# Designing a minibinder against a putative pterin-4-alpha-carbinolamine dehydratase

A surface that mixes exposed hydrophobic side chains with amides and charged groups poses a chemical problem: a binder has to cover the oily parts without stranding polar groups away from water or a partner. The target here, a putative pterin-4-alpha-carbinolamine dehydratase from Bordetella bronchiseptica, presents such a surface.

Target sequence: MSTEFPMRIGAEVALPALQGWNAAAGRDAIEKRYRFDNFNAAFGFMARVAMFAEKMDHHPEWRNVYNRVDVTLTTHDAGGVTELDVRMAQFMDEAAGRLGATGLPARADQPRT

Starting minibinder, 75 residues: MTLKEWAALFESVFYYAIENGYDTDEGLRKAHRIFLRVLPQAFEQDGMDPDFYEEVHDLIDDLFEELLEEFREAN

Predicted complex (target, then binder):
């Protein structure tokens, strides 16, 4: 039985492996905003990611507004970004791509401390 | 979204689940529960119509049992 605690690597270490993700303001987390053609695609993305999250026992912080899904990834037990967040981000990018998503730009002039 | 669109969406997720490691009775029941866990988020942004939400939920439950039986018969 593994009881290993996921190791915090931090957003700065995680981000070079990812496309279109950004560090969250004010916490050690990474975030991305997806836009889909319609609500059906956005919901299909969330359902697929939710199944993967259950297999990993690791769940995103996310919000859906019509055809958009805003995602924040961090590992609470580690106090920041871990390899689990990178794996989740990579899965999300692949699932979103299959559903025709585009990434939204990072929020401009919206610093968070 | 119409009931027909919800049924099509769930069906696509059901077959995606089979391709991605939920290819047993218990696995598909878990995927069904996960879908139902995400479902309320779809109704939050427009205000929840409890009658239509319940119609969608019942539709998904009925469709799941039908698809699961078809899966059992194919395996």
């Amino acid at each position: 039985m593994s009881t290993e605690f996921p190791m915090r690597i931090g957003a700065e270490v995680a981000l070079p492996a990812l496309q279109g993700w950004n560090a969250a303001a004010g916490r050690d987390a990474i975030e991305k905003r997806y836009r889909f053609d319609n609500f059906n695609a956005a919901f299909g993305f969330m359902a697929r990611v939710a199944m993967f999250a259950e297999k990993m026992d690791h769940h995103p912080e996310w919000r859906n507004v019509y055809n958009r899904v805003d995602v924040t990834l961090t590992t609470h037990d580690a106090g920041g970004v871990t390899e689990l967040d990178v794996r989740m981000a990579q899965f999300m990018d692949e699932a979103a791509g299959r559903l025709g998503a585009t990434g939204l730009p990072a929020r401009a002039d919206q610093p968070r401390t | 979204m119409t009931l027909k669109e919800w049924a099509a969406l769930f069906e696509s997720v059901f077959y995606y689940a089979i391709e991605n490691g939920y290819d047993t009775d218990e696995g598909l029941r878990k995927a069904h529960r996960i879908f139902l866990r995400v479902l309320p988020q779809a109704f939050e942004q427009d205000g929840m119509d409890p009658d239509f939400y319940e119609e969608v939920h019942d539709l998904i439950d009925d469709l799941f049992e039908e698809l699961l039986e078809e899966f059992r018969e194919a395996n």

All structures and outcomes described here are computed predictions, untested by experiment. Each variant is made from the baseline, meaning the best design so far, and compared with it. Mutations always refer to the binder.

1. What does D46N, in the binder's second helix, do? The variant is far more likely to bind, by the model. The starting design cannot be placed reliably on the target, whereas binder N46 now hydrogen bonds to target N64 and the backbone of target Y66. Asparagine is about the size of aspartate but is neutral and can donate hydrogen bonds, which probably suits these partners. D46N enters the baseline.

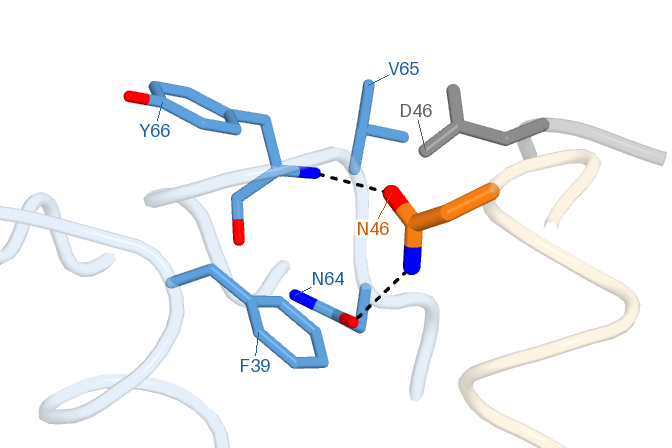
Close-up of D46N with target F39, N64, V65 and Y66, showing the old side chain in gray, the new one in orange and target residues in blue. These views use one predicted model apiece and draw its polar contacts as dashes; some don't hold up in repeat predictions, and the text doesn't count them.

2. How does V13Y, in the first helix, fare? Predicted binding is stronger. Valine touches only target A47, while tyrosine keeps that contact and reaches target M51. The larger ring plausibly covers more of the hydrophobic face of this target helix, and the mutation is kept.

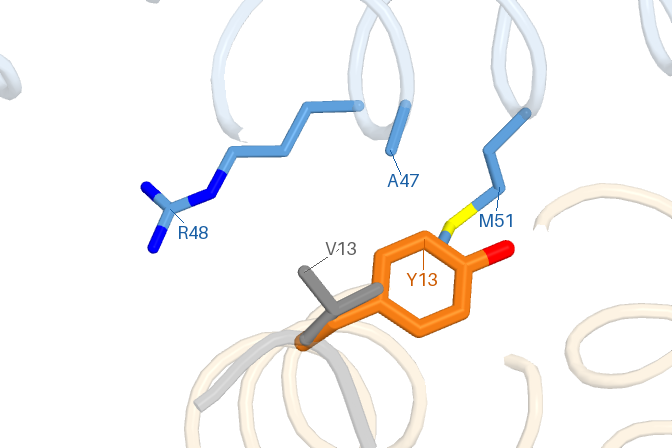
Close-up of V13Y with target A47, R48 and M51.

3. What follows from S12E + N20W + Q41M? Predicted affinity is much lower. Binder E12 forms a salt bridge with target R48, W20 trades a backbone hydrogen bond to target K55 for packing against target M51, F52 and F91, and position 41 still has no lasting partner. Despite some gains elsewhere, binder M1, L9 and A17 lose target F39, F43 and M51, respectively. The new contacts may come at the cost of the overall fit. The baseline stands.

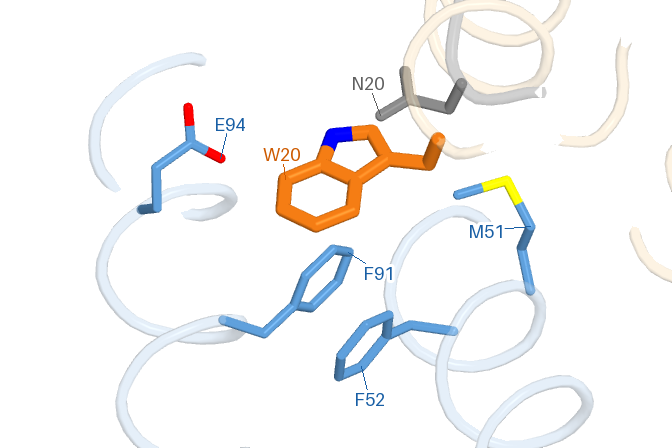
Close-up of N20W with target M51, F52, F91 and E94.

4. How does Y22F + A42S + Q45D compare? The calculation disfavors it. In a binder loop, F22 lacks the hydroxyl of tyrosine and loses the hydrogen bond to the backbone of target M51. Binder D45 only grazes target R63 and N64, where glutamine bonded to the N64 backbone. New hydrogen bonds from binder S42 and N46 to target N64 apparently do not compensate, and the variant is dropped.

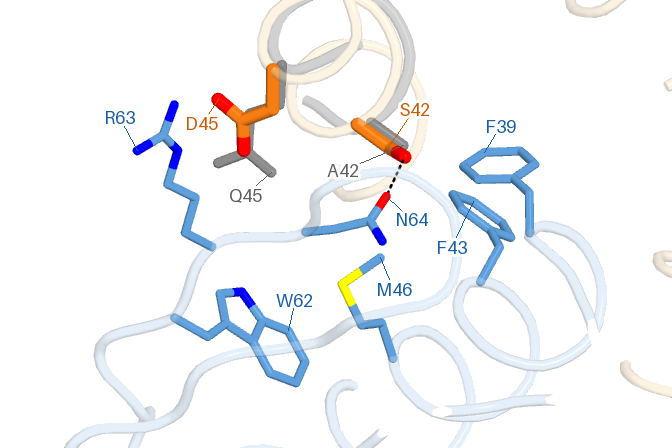
Close-up of A42S and Q45D with target F39, F43, M46, W62, R63 and N64.

5. What is the effect of Y13V + V38I? This variant is predicted to bind more weakly. In the second helix, I38 adds target M46 and A47 to the contact with target F43, but binder positions 13 and 17 lose target M51, and binder F35 loses target A47. Undoing the helpful tyrosine could explain the decline, so isoleucine cannot be judged separately. Neither mutation is kept.

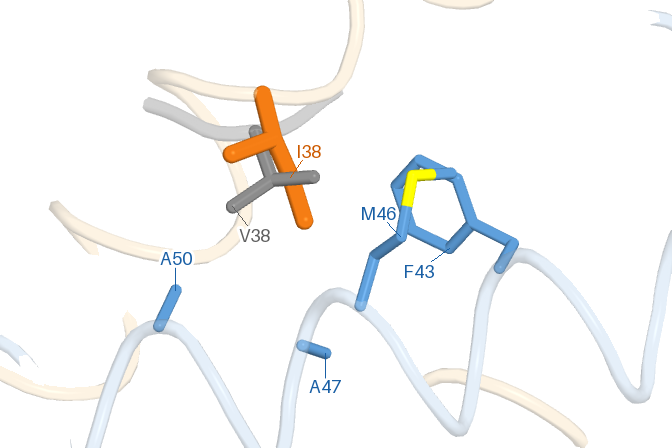
Close-up of V38I with target F43, M46, A47 and A50.

6. What happens with L9R + Y22F + Q41M? Predicted affinity is higher. In the first helix, leucine rested against target N40 and F43; arginine hydrogen bonds to both the side chain and backbone of N40 and touches target G44, although it nears the like charge of target R48. Binder M41 picks up target W62, while F22 again gives up the bond to the backbone of target M51. This comparison cannot divide the credit, and all three mutations are carried forward.

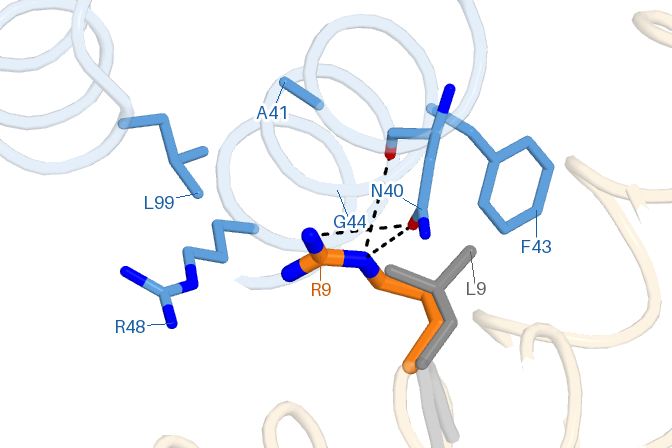
Close-up of L9R with target N40, A41, F43, G44, R48 and L99.

7. How does the design respond to N20Y + F22W + M48V? Predicted binding is much weaker. Binder Y20 and W22 both lie against target M51, but the backbone hydrogen bond from position 20 to target K55 disappears. The shorter V48, in a loop, no longer reaches target F39. Binder I34 also loses target M51, and the salt bridge to target E54 passes from binder R37 to K30. Crowding at one end and lost packing at the other may both contribute. The baseline is unchanged.

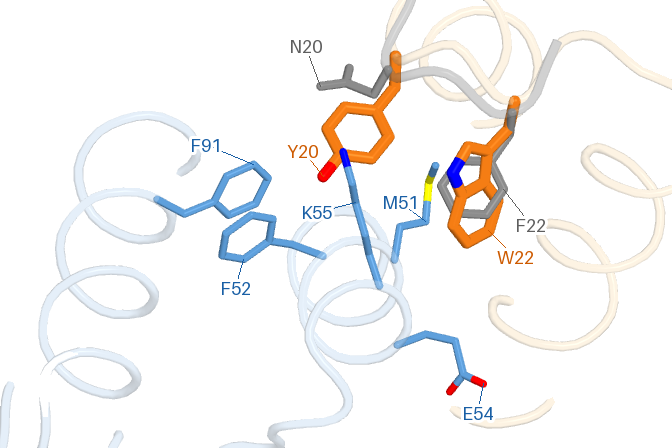
Close-up of N20Y and F22W with target M51, F52, E54, K55 and F91.

8. What comes of M1Y + A17F + Q45S? By the model, the variant is far less likely to bind, and it is discarded. In the baseline, binder M1 touches target F39 and N40, A17 touches target M51, and Q45 bonds to the backbone of target N64. The variant has no reliable placement, so its contacts cannot be read. A phenyl ring may not fit where alanine sat, but any of the mutations could be responsible.

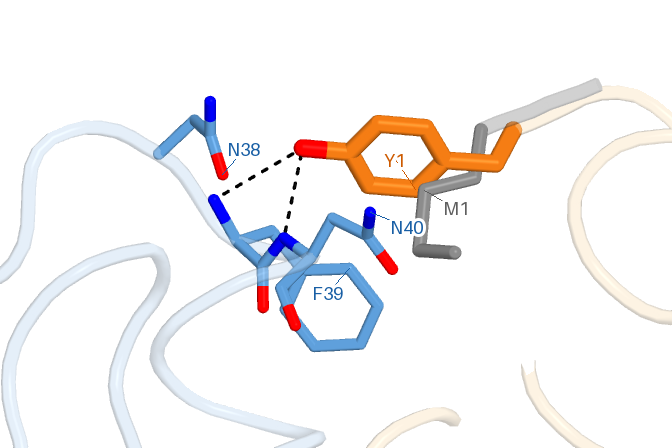
Close-up of M1Y with target N38, F39 and N40.

9. How does K30Y + V38L, both in the second helix, turn out? Predicted affinity is lower. Binder Y30 hydrogen bonds to target E54, which lysine hardly reached, and L38 extends from target F43 to M46 and A47. Meanwhile binder M41 shifts from target W62 to M46, R9 loses its packing against target N40, and S12 loses a hydrogen bond to target R48. Added bulk may be displacing other parts of the interface. Both mutations are left behind.

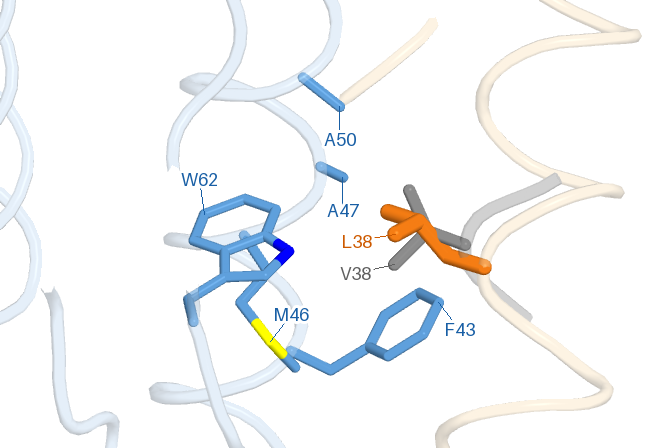
Close-up of V38L with target F43, M46, A47, A50 and W62.

10. What does Y13E do on its own? The variant is predicted to bind more weakly. Glutamate makes a salt bridge with target R48 but abandons the tyrosine's contacts with target A47 and M51. Binder A17 also loses target M51, and binder R37 its salt bridge with target E54. Hydrophobic coverage seems to be worth more here than a charge pair, so Y13 stays.

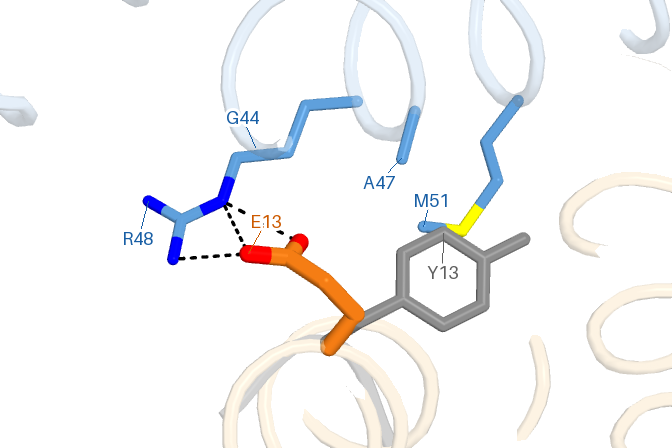
Close-up of Y13E with target G44, A47, R48 and M51.

11. Where does R9Y + Q45S + N46E lead? The calculation strongly disfavors it and no longer settles on a dependable complex. The replaced side chains supplied hydrogen bonds to target N40, N64 and Y66, and glutamate restores the negative charge that position 46 had at the start. Either change could matter, though there are no new contacts to confirm it. The baseline holds.

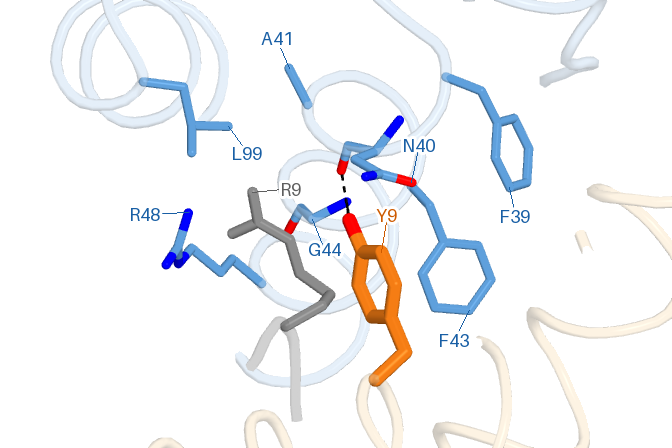
Close-up of R9Y with target F39, N40, F43, G44 and R48 among the residues drawn.

12. What happens when R9L alone restores the original leucine? Predicted binding is weaker. Leucine touches target F43 and removes the positive charge near target R48, but its side chain cannot hydrogen bond to target N40. This isolates arginine as a useful part of variant 6 and suggests that its bonds outweigh any repulsion. Binder R9 is retained.

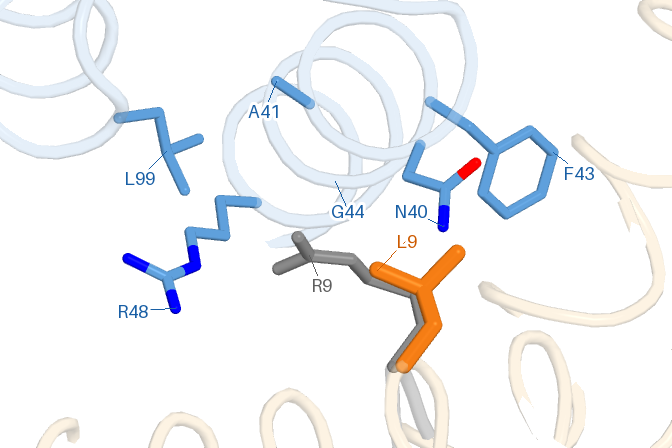
Close-up of R9L with target N40, A41, F43, G44, R48 and L99.

13. How does F22Y + P40A fare? It is predicted to bind more tightly. Binder Y22 regains the hydrogen bond to the backbone of target M51 while still lying against target M51 and K55. Position 40 has no lasting target contact either way, but alanine generally suits a helix better than proline and may steady the second helix. Binder R9 is no longer close to target R48, and S12 loses its bond to that residue. The separate effects are unresolved, and both mutations join the baseline.

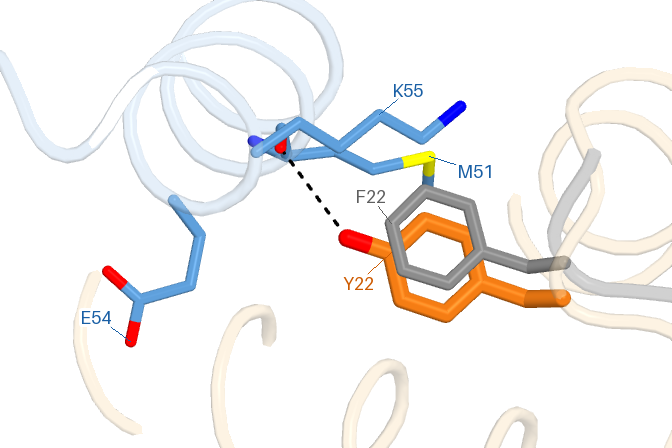
Close-up of F22Y with target M51, E54 and K55.

14. What results from M1V + Y16D + A42L? Predicted affinity is far lower. Binder V1 keeps target N40 but loses F39, and D16 exchanges aromatic packing against target R48 and M51 for a salt bridge with R48. Binder L42 adds target M46 and N64 to the alanine's partners, yet binder N20, I34 and F35 all lose contacts. Leucine may wedge the helix out of position, although the lost tyrosine could matter as much. The variant is set aside.

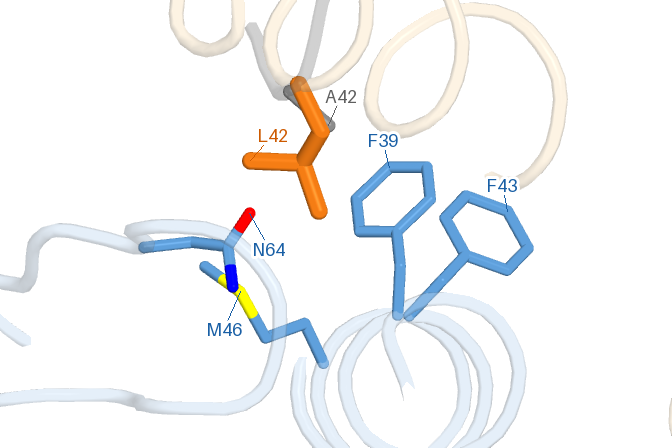
Close-up of A42L with target F39, F43, M46 and N64.

15. How does W6L + N46M compare? Predicted binding is far weaker. In the first helix, tryptophan covered target F39 and F43, whereas leucine merely brushes target N40. Binder M46 lies against target F39 and Y66 but lacks the asparagine's hydrogen bonds to target N64 and the Y66 backbone. Both losses are plausible causes, and neither mutation is adopted.

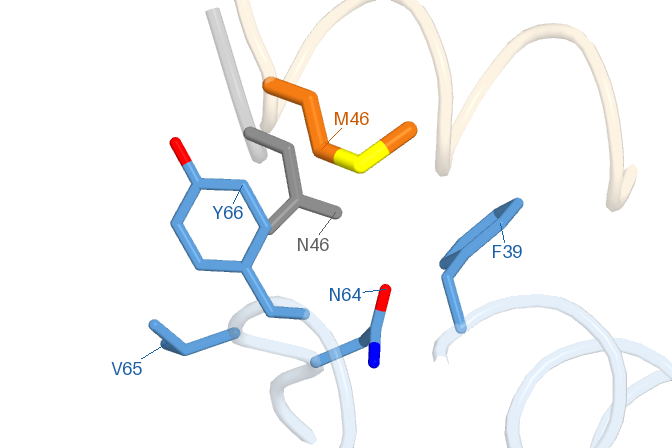
Close-up of N46M with target F39, N64, V65 and Y66.

16. What does Q45D do by itself? Predicted affinity is about the same. Aspartate keeps the hydrogen bond to the backbone of target N64 but loses the packing against target R63, while binder M41 gains target M46. This hints that Q45D was not the main problem in variant 4, although the baseline differed and the bond was lost there. Q45 remains.

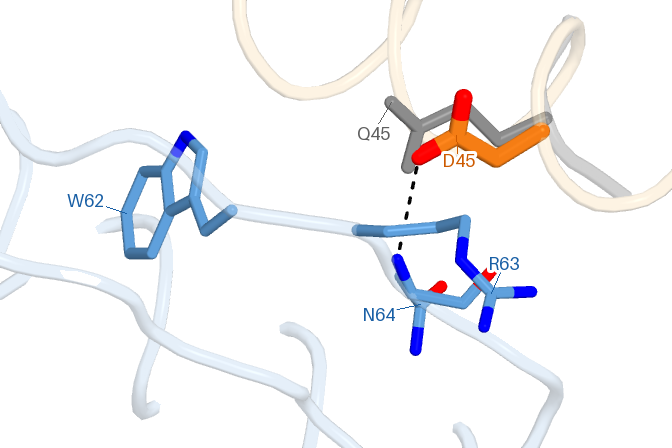
Close-up of Q45D with target W62, R63 and N64.

The best design overall is variant 13, which carries L9R + V13Y + P40A + Q41M + D46N relative to the start. By the model it is far more likely to bind than the starting design, and its interface is predicted with confidence.

Final sequence: MTLKEWAARFESYFYYAIENGYDTDEGLRKAHRIFLRVLAMAFEQNGMDPDFYEEVHDLIDDLFEELLEEFREAN

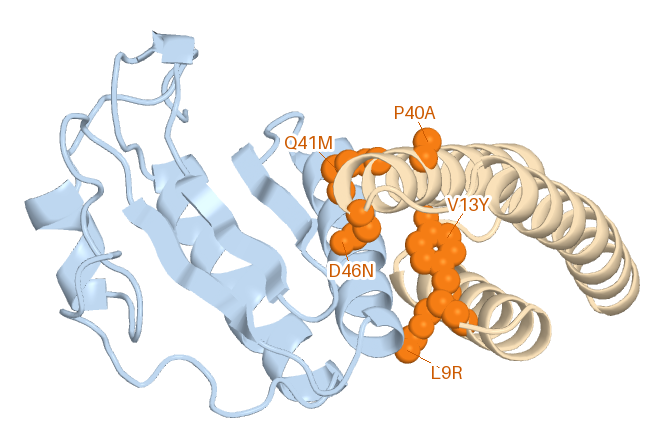
The whole final complex, with the target in pale blue, the binder in pale orange and the side chains that differ from the start as orange spheres.

The predictions favor a binder that covers the target's hydrophobic helical face and makes hydrogen bonds around it. Target F39 and F43 are enclosed by binder M1, W6, F35, V38, L39, A42 and M48. Target M51 is surrounded by binder Y13, Y16, A17, Y22 and I34, and binder M41 rests against target W62. At the polar margins, binder R9 pairs with target N40, R37 with target E54, N20 with target K55, and Q45 and N46 with target N64.

Single mutations give the firmest guidance on binder side chains. The calculation prefers neutral asparagine to aspartate at 46, tyrosine to valine or glutamate at 13, and hydrogen-bonding arginine to leucine at 9, while position 45 accepts glutamine or aspartate. Combined mutations suggest, less certainly, tyrosine at 22, alanine at 40, aromatic rings at 6 and 16, methionine at 1 and 48, and small side chains at 17, 38 and 42.

The predictions disfavor variants that trade aromatic packing for a salt bridge with target R48, put a large ring at binder position 20, or give up the amide at binder position 46. Against this target, a new contact seems to help most when the existing packing and hydrogen bonds survive alongside it.